# Redesigning a minibinder against a bacterial DUF3052 domain-containing protein

The target is a bacterial DUF3052 domain-containing protein.

Target sequence: MALAAAGYSGTPLPAKLGLKDGMVAAFIALPPELDELADAVSFAGVDRLPGWSAISGSQKYDAVHAFTRQRAEIEDRLGDIETAIKRDGMVWVSWPKKASKVPTDVTEDIIRAEALKRDLVDVKVAAVNEIWSGLKLVIRKDRR

Starting binder: MVDFEAFVKLFDGGDVVDMLDNLREGRYRAKLIRVFIDKYGAEYVRELQRFLERKLRERRYYDQ

Predicted structure:
């Protein structure tokens, strides 16, 4: 059973997200209040990308964390993110919590549905901060 | 009588994680815990916690 932890209680956020020293990471549309995530561990490399259209490359990243309020970004670009991660890499997709009252057409079910159209599966849910939920996606075991 | 399902349906996975974390840490003043208490009463908080633990355990996540 995976135990969930709130922001500063229990597991620190970088550990909750599985960030580790030596990773090559990309952060897509990283909110300013979360900018510290991009140097939370000793990354081997970090790309701070302003939007989902900027992701590129093949099997480059150990971790990609992408933020969005619009389902169209996921529909259009999740495949590019999948291509960009290593076969054992991970993707976190973050969208606004319902309790945040930030307008969005993104839901957990939409992210899962888009992932399952590819070789991605959802393995974990997290509260990233008071605004953002996160869903962790990985490439299915039999496709790695 | 408390309809935990109806309450939880108002929120997504990140909210549910927050609620459970705050309950485990005894932070009953947290926003969503206050919403629950105002609506149903503080005497149901332990039952809410057990319900949320069950919901997260039962939620289907693929084996990686």
């Amino acid at each position: 059973m995976a135990l969930a932890a709130a922001g500063y209680s229990g597991t620190p956020l970088p550990a909750k997200l599985g960030l580790k020293d030596g990773m090559v990471a990309a952060f897509i549309a990283l909110p300013p209040e979360l900018d510290e995530l991009a140097d939370a561990v000793s990354f081997a490399g970090v790309d701070r990308l302003p939007g989902w259209s900027a992701i590129s490359g093949s099997q480059k990243y150990d971790a990609v964390h992408a933020f969005t309020r619009q389902r169209a970004e996921i529909e259009d670009r999740l495949g590019d993110i999948e291509t960009a991660i290593k076969r054992d890499g991970m993707v976190w997709v973050s969208w606004p919590k319902k309790a945040s009252k930030v307008p969005t057409d993104v839901t957990e079910d939409i992210i899962r549905a888009e992932a399952l159209k590819r070789d991605l599966v959802d393995v974990k849910v997290a509260a990233v901060n008071e605004i953002w939920s996160g869903l962790k996606l990985v490439i299915r075991k039999d496709r790695r | 009588m408390v309809d935990f399902e109806a309450f939880v349906k108002l929120f997504d996975g990140g909210d549910v994680v927050d609620m459970l974390d705050n309950l485990r840490e005894g932070r009953y003043r947290a926003k969503l815990i206050r919403v629950f208490i105002d609506k149903y009463g503080a005497e149901y908080v332990r039952e809410l916690q057990r319900f949320l633990e069950r919901k997260l355990r039962e939620r289907r996540y693929y084996d990686q």

All structures and binding effects described here are computed predictions; none has been measured.

## Trial 1

Swapped into the starting binder, our first parent sequence, Asp15Asn + Asp63Thr is predicted to impair binding. The changes remove negative charges from helix 2 and the C-terminal tail. Neither design docks convincingly, so no contact explains the loss.

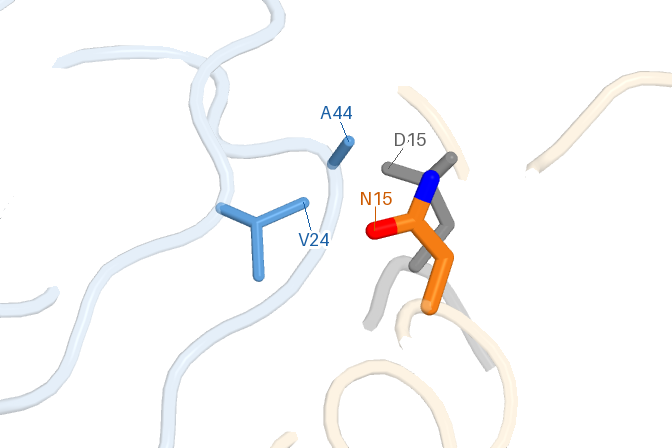
Asp15Asn near target Val24 and Ala44, with the old side chain gray, the new one orange and target residues blue. Only one of the repeated predictions is pictured each time, with dashes for its possible hydrogen bonds; the description keeps to bonds found in a majority of the models.

## Trial 2

Against the target, Phe11Tyr + Tyr61Met makes for about the same predicted binding. One loop ring gains a hydroxyl and another gives way to a flexible thioether. Placement remains uncertain, and the parent sequence stays.

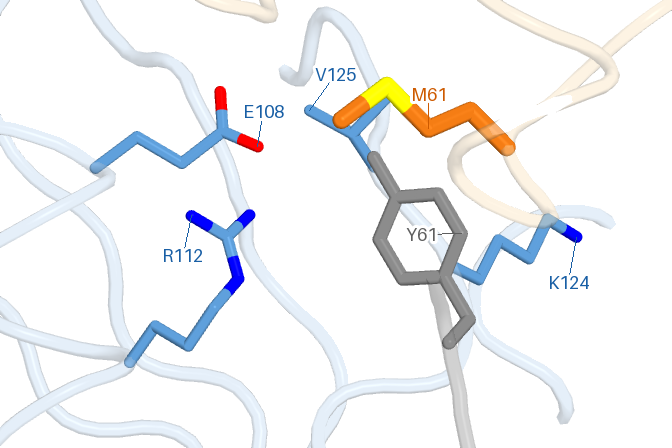
Tyr61Met with target Glu108, Arg112, Lys124 and Val125.

## Trial 3

For Leu10Trp + Arg24Ile + Tyr62Val, predicted binding deteriorates relative to the parent sequence. Helix 1 gains bulk, helix 2 loses a charge and the tail loses a ring, with no reliable complex to interpret.

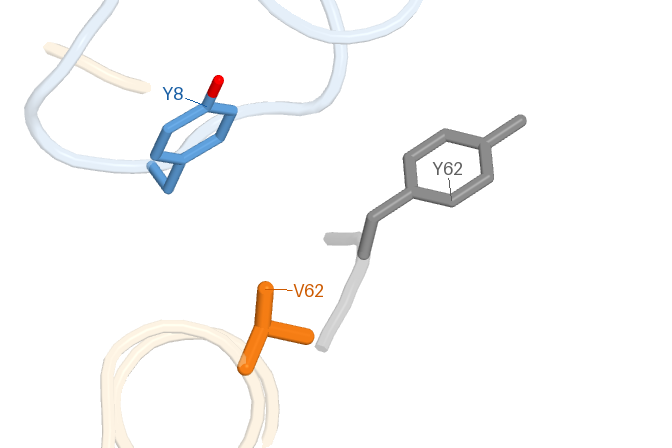
Tyr62Val with target Tyr8.

## Trial 4

With Asp12Ala + Gly13Lys + Asp15Tyr installed, the binder is expected to bind less well. The start of helix 2 and the preceding loop shed two carboxylates and gain a positive charge, but the docking stays unresolved.

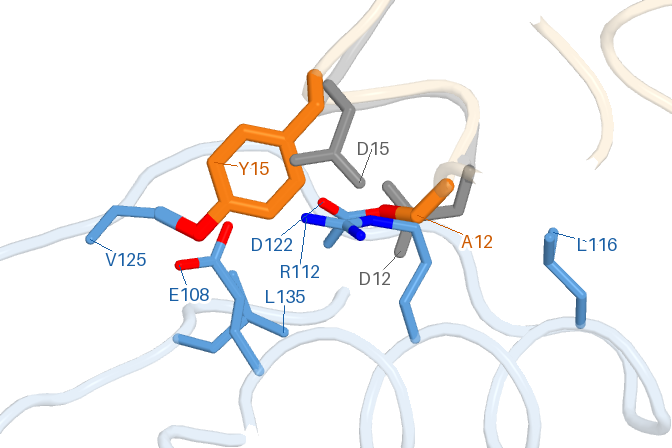
Asp15Tyr and Asp12Ala with target Glu108, Arg112, Leu116 and Asp122.

## Trial 5

Compared with the parent sequence, the binder carrying Lys31Leu + Tyr62Ile + Gln64Leu shows a loss of predicted affinity. These aliphatic side chains in helix 3 and the tail bring no definite binding mode.

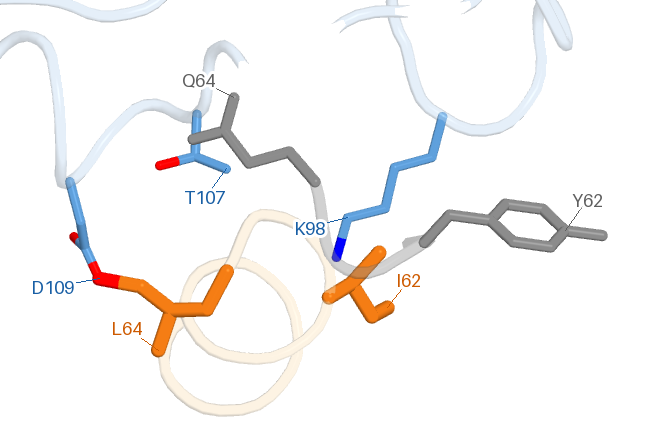
Gln64Leu and Tyr62Ile with target Lys98, Thr107 and Asp109.

## Trial 6

Introduced into the parent sequence, Gly14Met + Asp15Leu impairs modelled binding. Helix 2 becomes more hydrophobic near its start, but there are no trustworthy contacts to account for the result.

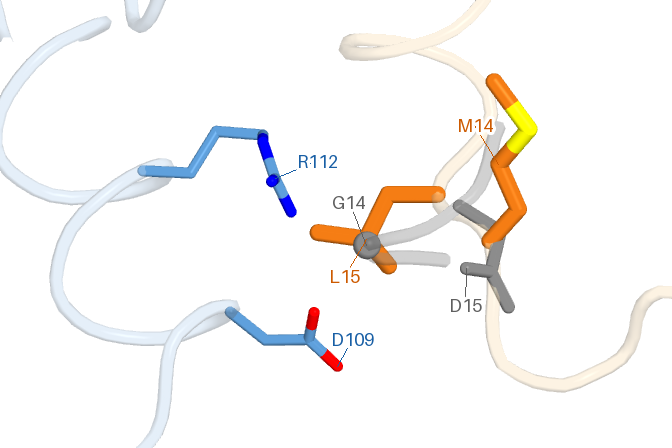
Asp15Leu and Gly14Met with target Asp109 and Arg112.

## Trial 7

Phe11Trp + Arg59His makes for a worse predicted binder. A loop aromatic grows, and helix 4 trades a long cation for a mostly neutral ring. The binder's position is still undetermined.

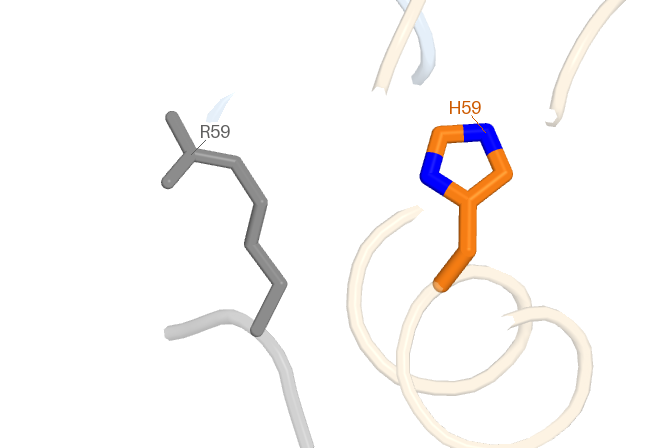
Arg59His, with no target residue close enough to draw.

## Trial 8

For Lys9Gln + Asp12Tyr + Asp21Phe, computed binding falls below that of the parent sequence, still the starting design. Charges disappear from helix 1, helix 2 and the loop between them, again without a credible interface.

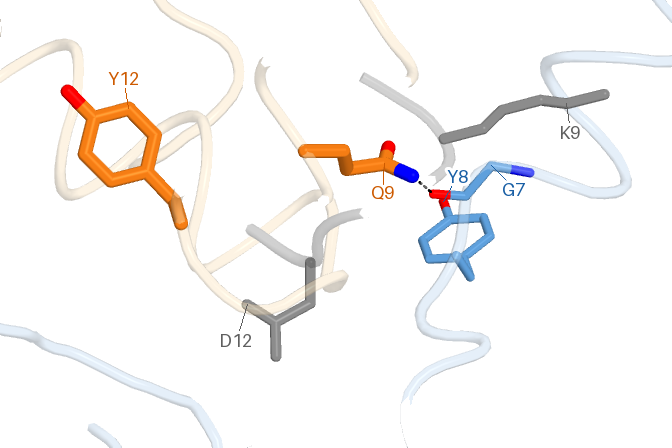
Asp12Tyr and Lys9Gln with target Gly7 and Tyr8.

## Trial 9

With Asn22Leu + Val35Glu installed, the binder is predicted to be far superior, and it becomes the parent sequence. A well-defined complex now appears. Leu22, in helix 2, rests against target Tyr8 and Ser9, while Glu35, in helix 3, makes no lasting target contact. Leucine suits an aromatic neighbour, but glutamate could act indirectly, perhaps by favoring a helix more than valine does. Neither can take sole credit.

Elsewhere in this complex, binder Asp15 pairs with target Lys97, binder Arg59 bridges target Glu108 and Asp122, and the binder's tail lies along the target strand containing Val121 to Val123.

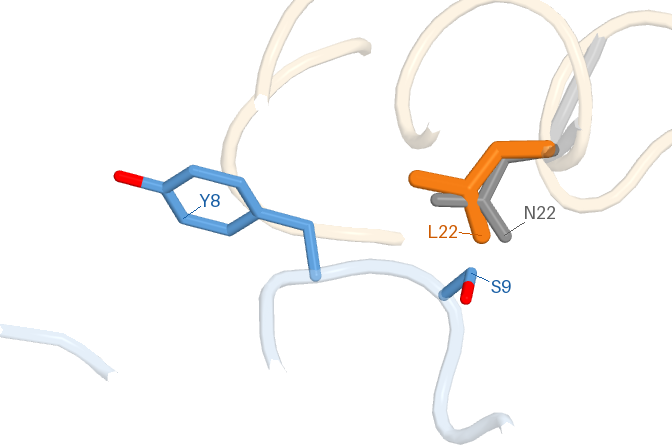
Asn22Leu with target Tyr8 and Ser9.

## Trial 10

Compared with the new parent sequence, the binder carrying Leu10Glu + Leu22Asn shows a large loss of predicted affinity. Position 22 exchanges its packing against target Tyr8 and Ser9 for a hydrogen bond to that tyrosine's backbone. In helix 1, Leu10 only grazes target Lys98, and Glu10 is similarly peripheral. A charge there might disturb the binder's own packing, although this trial cannot separate the two changes.

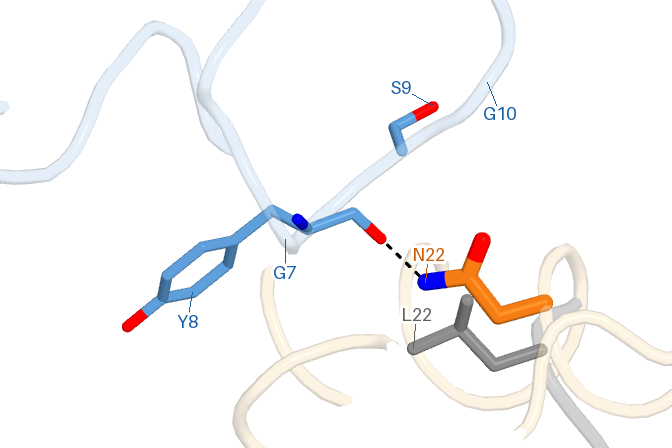
Leu22Asn with target Gly7, Tyr8, Ser9 and Gly10.

## Trial 11

Swapped into the parent sequence, Gly13Leu + Asp15Phe severely impairs predicted binding, and the docking becomes uncertain. In helix 2, Gly13 lies just within reach of target Glu108 and Val125, while Asp15 forms a salt bridge with target Lys97. Phenylalanine cannot replace that charge pairing, and leucine may be a poor neighbour for the target's glutamate.

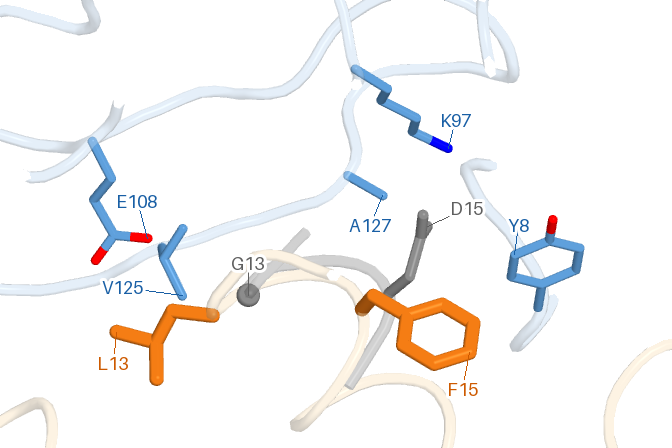
Asp15Phe and Gly13Leu with target Lys97, Glu108 and Val125.

## Trial 12

Against the target, Lys9Tyr + Arg59Gln + Tyr62Leu makes for a far worse predicted binder, with no dependable placement. Lys9 bonds to target Lys98 through its backbone, which another residue could in principle do. Glutamine, however, cannot reproduce Arg59's salt bridges to target Glu108 and Asp122. Leucine may also cover target Leu116, Val121 and Asp122 less well than the Tyr62 ring does.

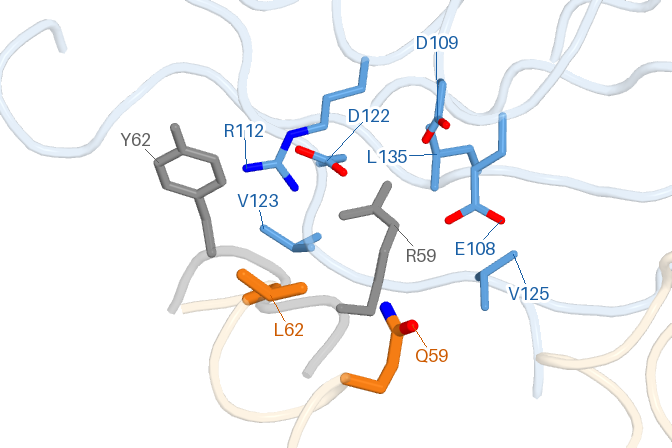
Tyr62Leu and Arg59Gln with target Glu108, Arg112, Asp122 and Val123.

## Trial 13

For Lys9Glu + Leu22Tyr + Arg59Asn, predicted binding deteriorates sharply. Glu9 keeps the backbone hydrogen bond to target Lys98, while Tyr22 retains packing with target Ser9 but not Tyr8. Short, neutral Asn59 loses the arginine's salt bridges. The binder shifts, and its Tyr62 gives up target Leu116, Val121 and the backbone bond to Asp122, suggesting that Arg59 helps position the tail.

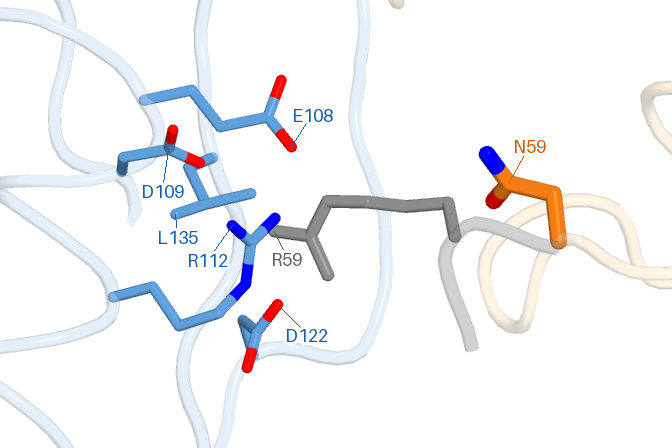
Arg59Asn with target Glu108, Arg112 and Asp122.

## Trial 14

With Leu10Trp + Leu22Ser + Arg60Glu installed, the binder is expected to be far inferior, and no clear complex remains. Serine offers target Tyr8 and Ser9 less surface than leucine. Binder Leu10 and Arg60 only brush target Lys98 and Arg112, respectively, so their direct contacts explain little.

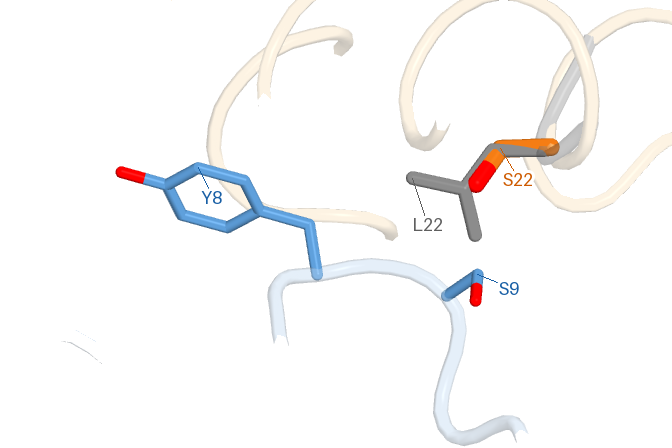
Leu22Ser with target Tyr8 and Ser9.

## Trial 15

Relative to the parent sequence, the binder carrying Asp21Glu + Leu32Phe + Asp63Leu shows a steep drop in computed affinity. Locally, little seems amiss: the longer Glu21 gains a hydrogen bond to target Ser9, Phe32 still meets target Tyr8, and position 63 stays marginal. The cost may lie elsewhere, since binder Arg59 loses its packing against target Arg112, and both it and binder Tyr61 lose interactions with target Asp122.

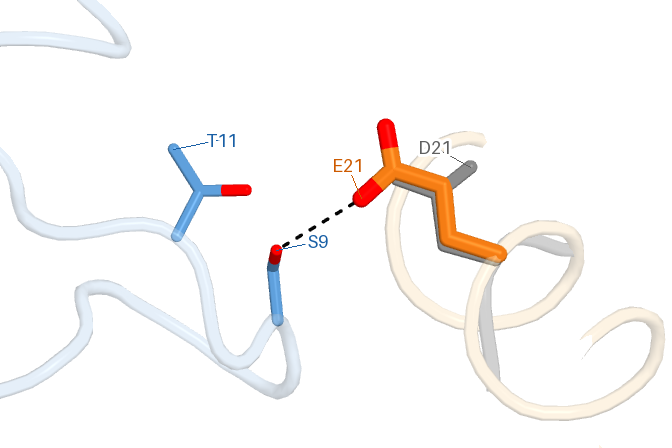
Asp21Glu with target Ser9 and Thr11.

## Trial 16

Placed in the parent sequence, Leu32Phe + Arg59Val greatly weakens predicted binding. The binder shifts: position 32 leaves target Tyr8 for Ala99, and Val59 lies against target Lys124, unable to form the arginine's salt bridges. New contacts, including a salt bridge from binder Asp12 to target Lys98, apparently do not compensate.

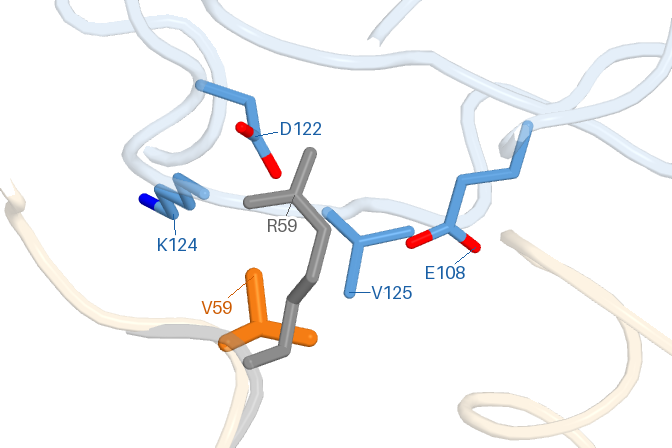
Arg59Val with target Glu108, Asp122, Lys124 and Val125.

## Trial 17

Asp15Ser + Arg27Leu + Leu32Val makes for a much poorer predicted binder, without a settled orientation. Serine lacks the charge that pairs Asp15 with target Lys97, and valine has less reach than Leu32 toward target Tyr8. Either could matter more than the change at loop residue Arg27, which only skims target Ser9.

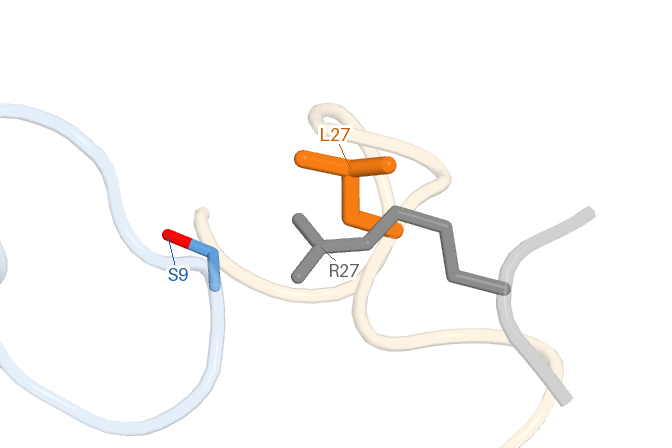
Arg27Leu with target Ser9.

## Trial 18

For Arg59Asp + Gln64Val, modelled binding deteriorates greatly. Asp59 brings negative charge to a position that faced target Glu108 and Asp122, so repulsion is plausible, and it ends up just grazing target Val123. Val64 loses the glutamine's packing against that valine and its backbone hydrogen bond to target Lys141. The binder moves, also breaking the bridge from its Asp15 to target Lys97.

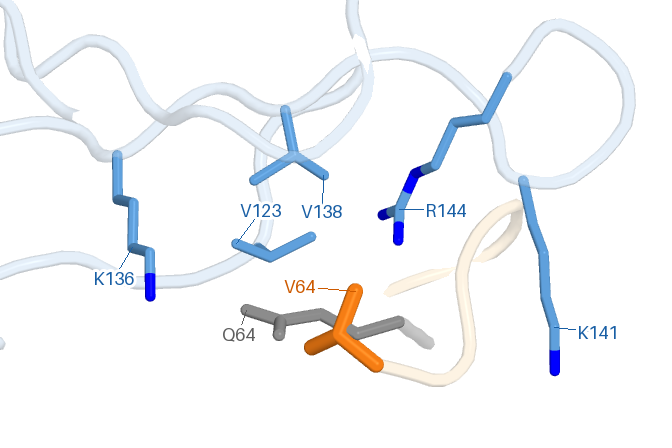
Gln64Val with target Val123, Lys136, Lys141 and Arg144.

## Trial 19

With Asp3Asn + Gly13His + Leu22Asn installed, the binder is predicted to be superior, and all three changes are kept. Where Gly13 hardly reached the target, His13 packs against target Glu108 and Val125 and hydrogen-bonds to the glutamate. Asn22 replaces the leucine's packing with a hydrogen bond to the backbone of target Tyr8. Position 3 has no persistent target contact in either form, and binder Gln64 loses its backbone bond to target Lys141.

Histidine is a plausible source of the gain, since its ring offers both packing surface and a hydrogen-bond donor, but it is never tested alone. The return of Asn22 shows that leucine is dispensable in this setting. That points toward Leu10Glu as the liability in trial 10, and hints that Val35Glu matters in trial 9.

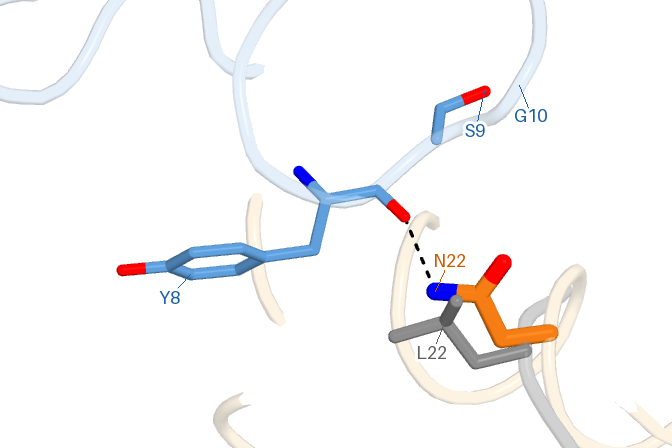
Leu22Asn with target Tyr8, Ser9 and Gly10.

## What the target wants from a binder

The best design comes from trial 19. Its net changes are Asp3Asn + Gly13His + Val35Glu, and it is predicted to bind far better than the start, with a confidently modelled interface.

Final binder: MVNFEAFVKLFDHGDVVDMLDNLREGRYRAKLIREFIDKYGAEYVRELQRFLERKLRERRYYDQ

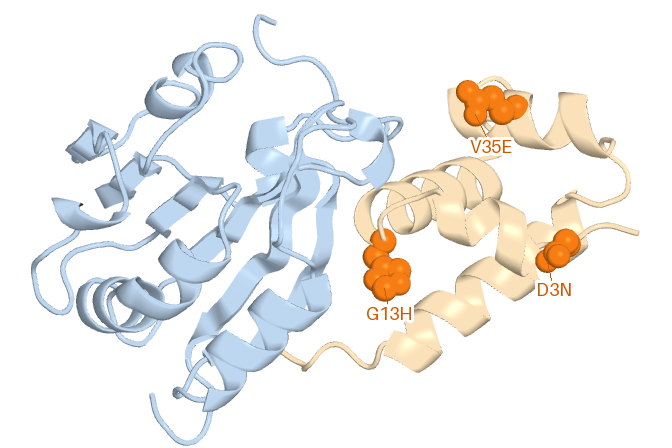
The final complex, with the target pale blue, the binder pale orange and side chains that differ from the start as orange spheres.

Around binder helix 2, the predictions favor polar, complementary side chains. Asp15 and Asp18 pair with target Lys97 and Lys16, Asp12 hydrogen-bonds to target Ser133 and the Lys98 backbone, and His13 meets target Glu108 and Val125. Target Tyr8 takes packing from binder Lys31 and Leu32, while its backbone bonds to binder Asp18 and Asn22.

Near the binder's C-terminus, they favor a long, positive Arg59 bridging target Glu108 and Asp122, despite the nearby target Arg112. Aromatic residues follow: binder Tyr61 covers target Val123, Val125 and Leu135 and hydrogen-bonds to target Glu108, while binder Tyr62 covers target Leu116 and Val121 and pairs backbones with target Asp122. Binder Gln64 adds hydrogen bonds to target Lys136 and Arg144.

The predictions disfavor removing the binder's charges at 15 or 59, or replacing Leu10, Leu32 or Tyr62, although each of these was changed only alongside other residues. Glu35 seems worth retaining despite its lack of steady contact. Added hydrophobic bulk seldom helps, and new contacts appear to be poor compensation for disturbing the existing salt bridges.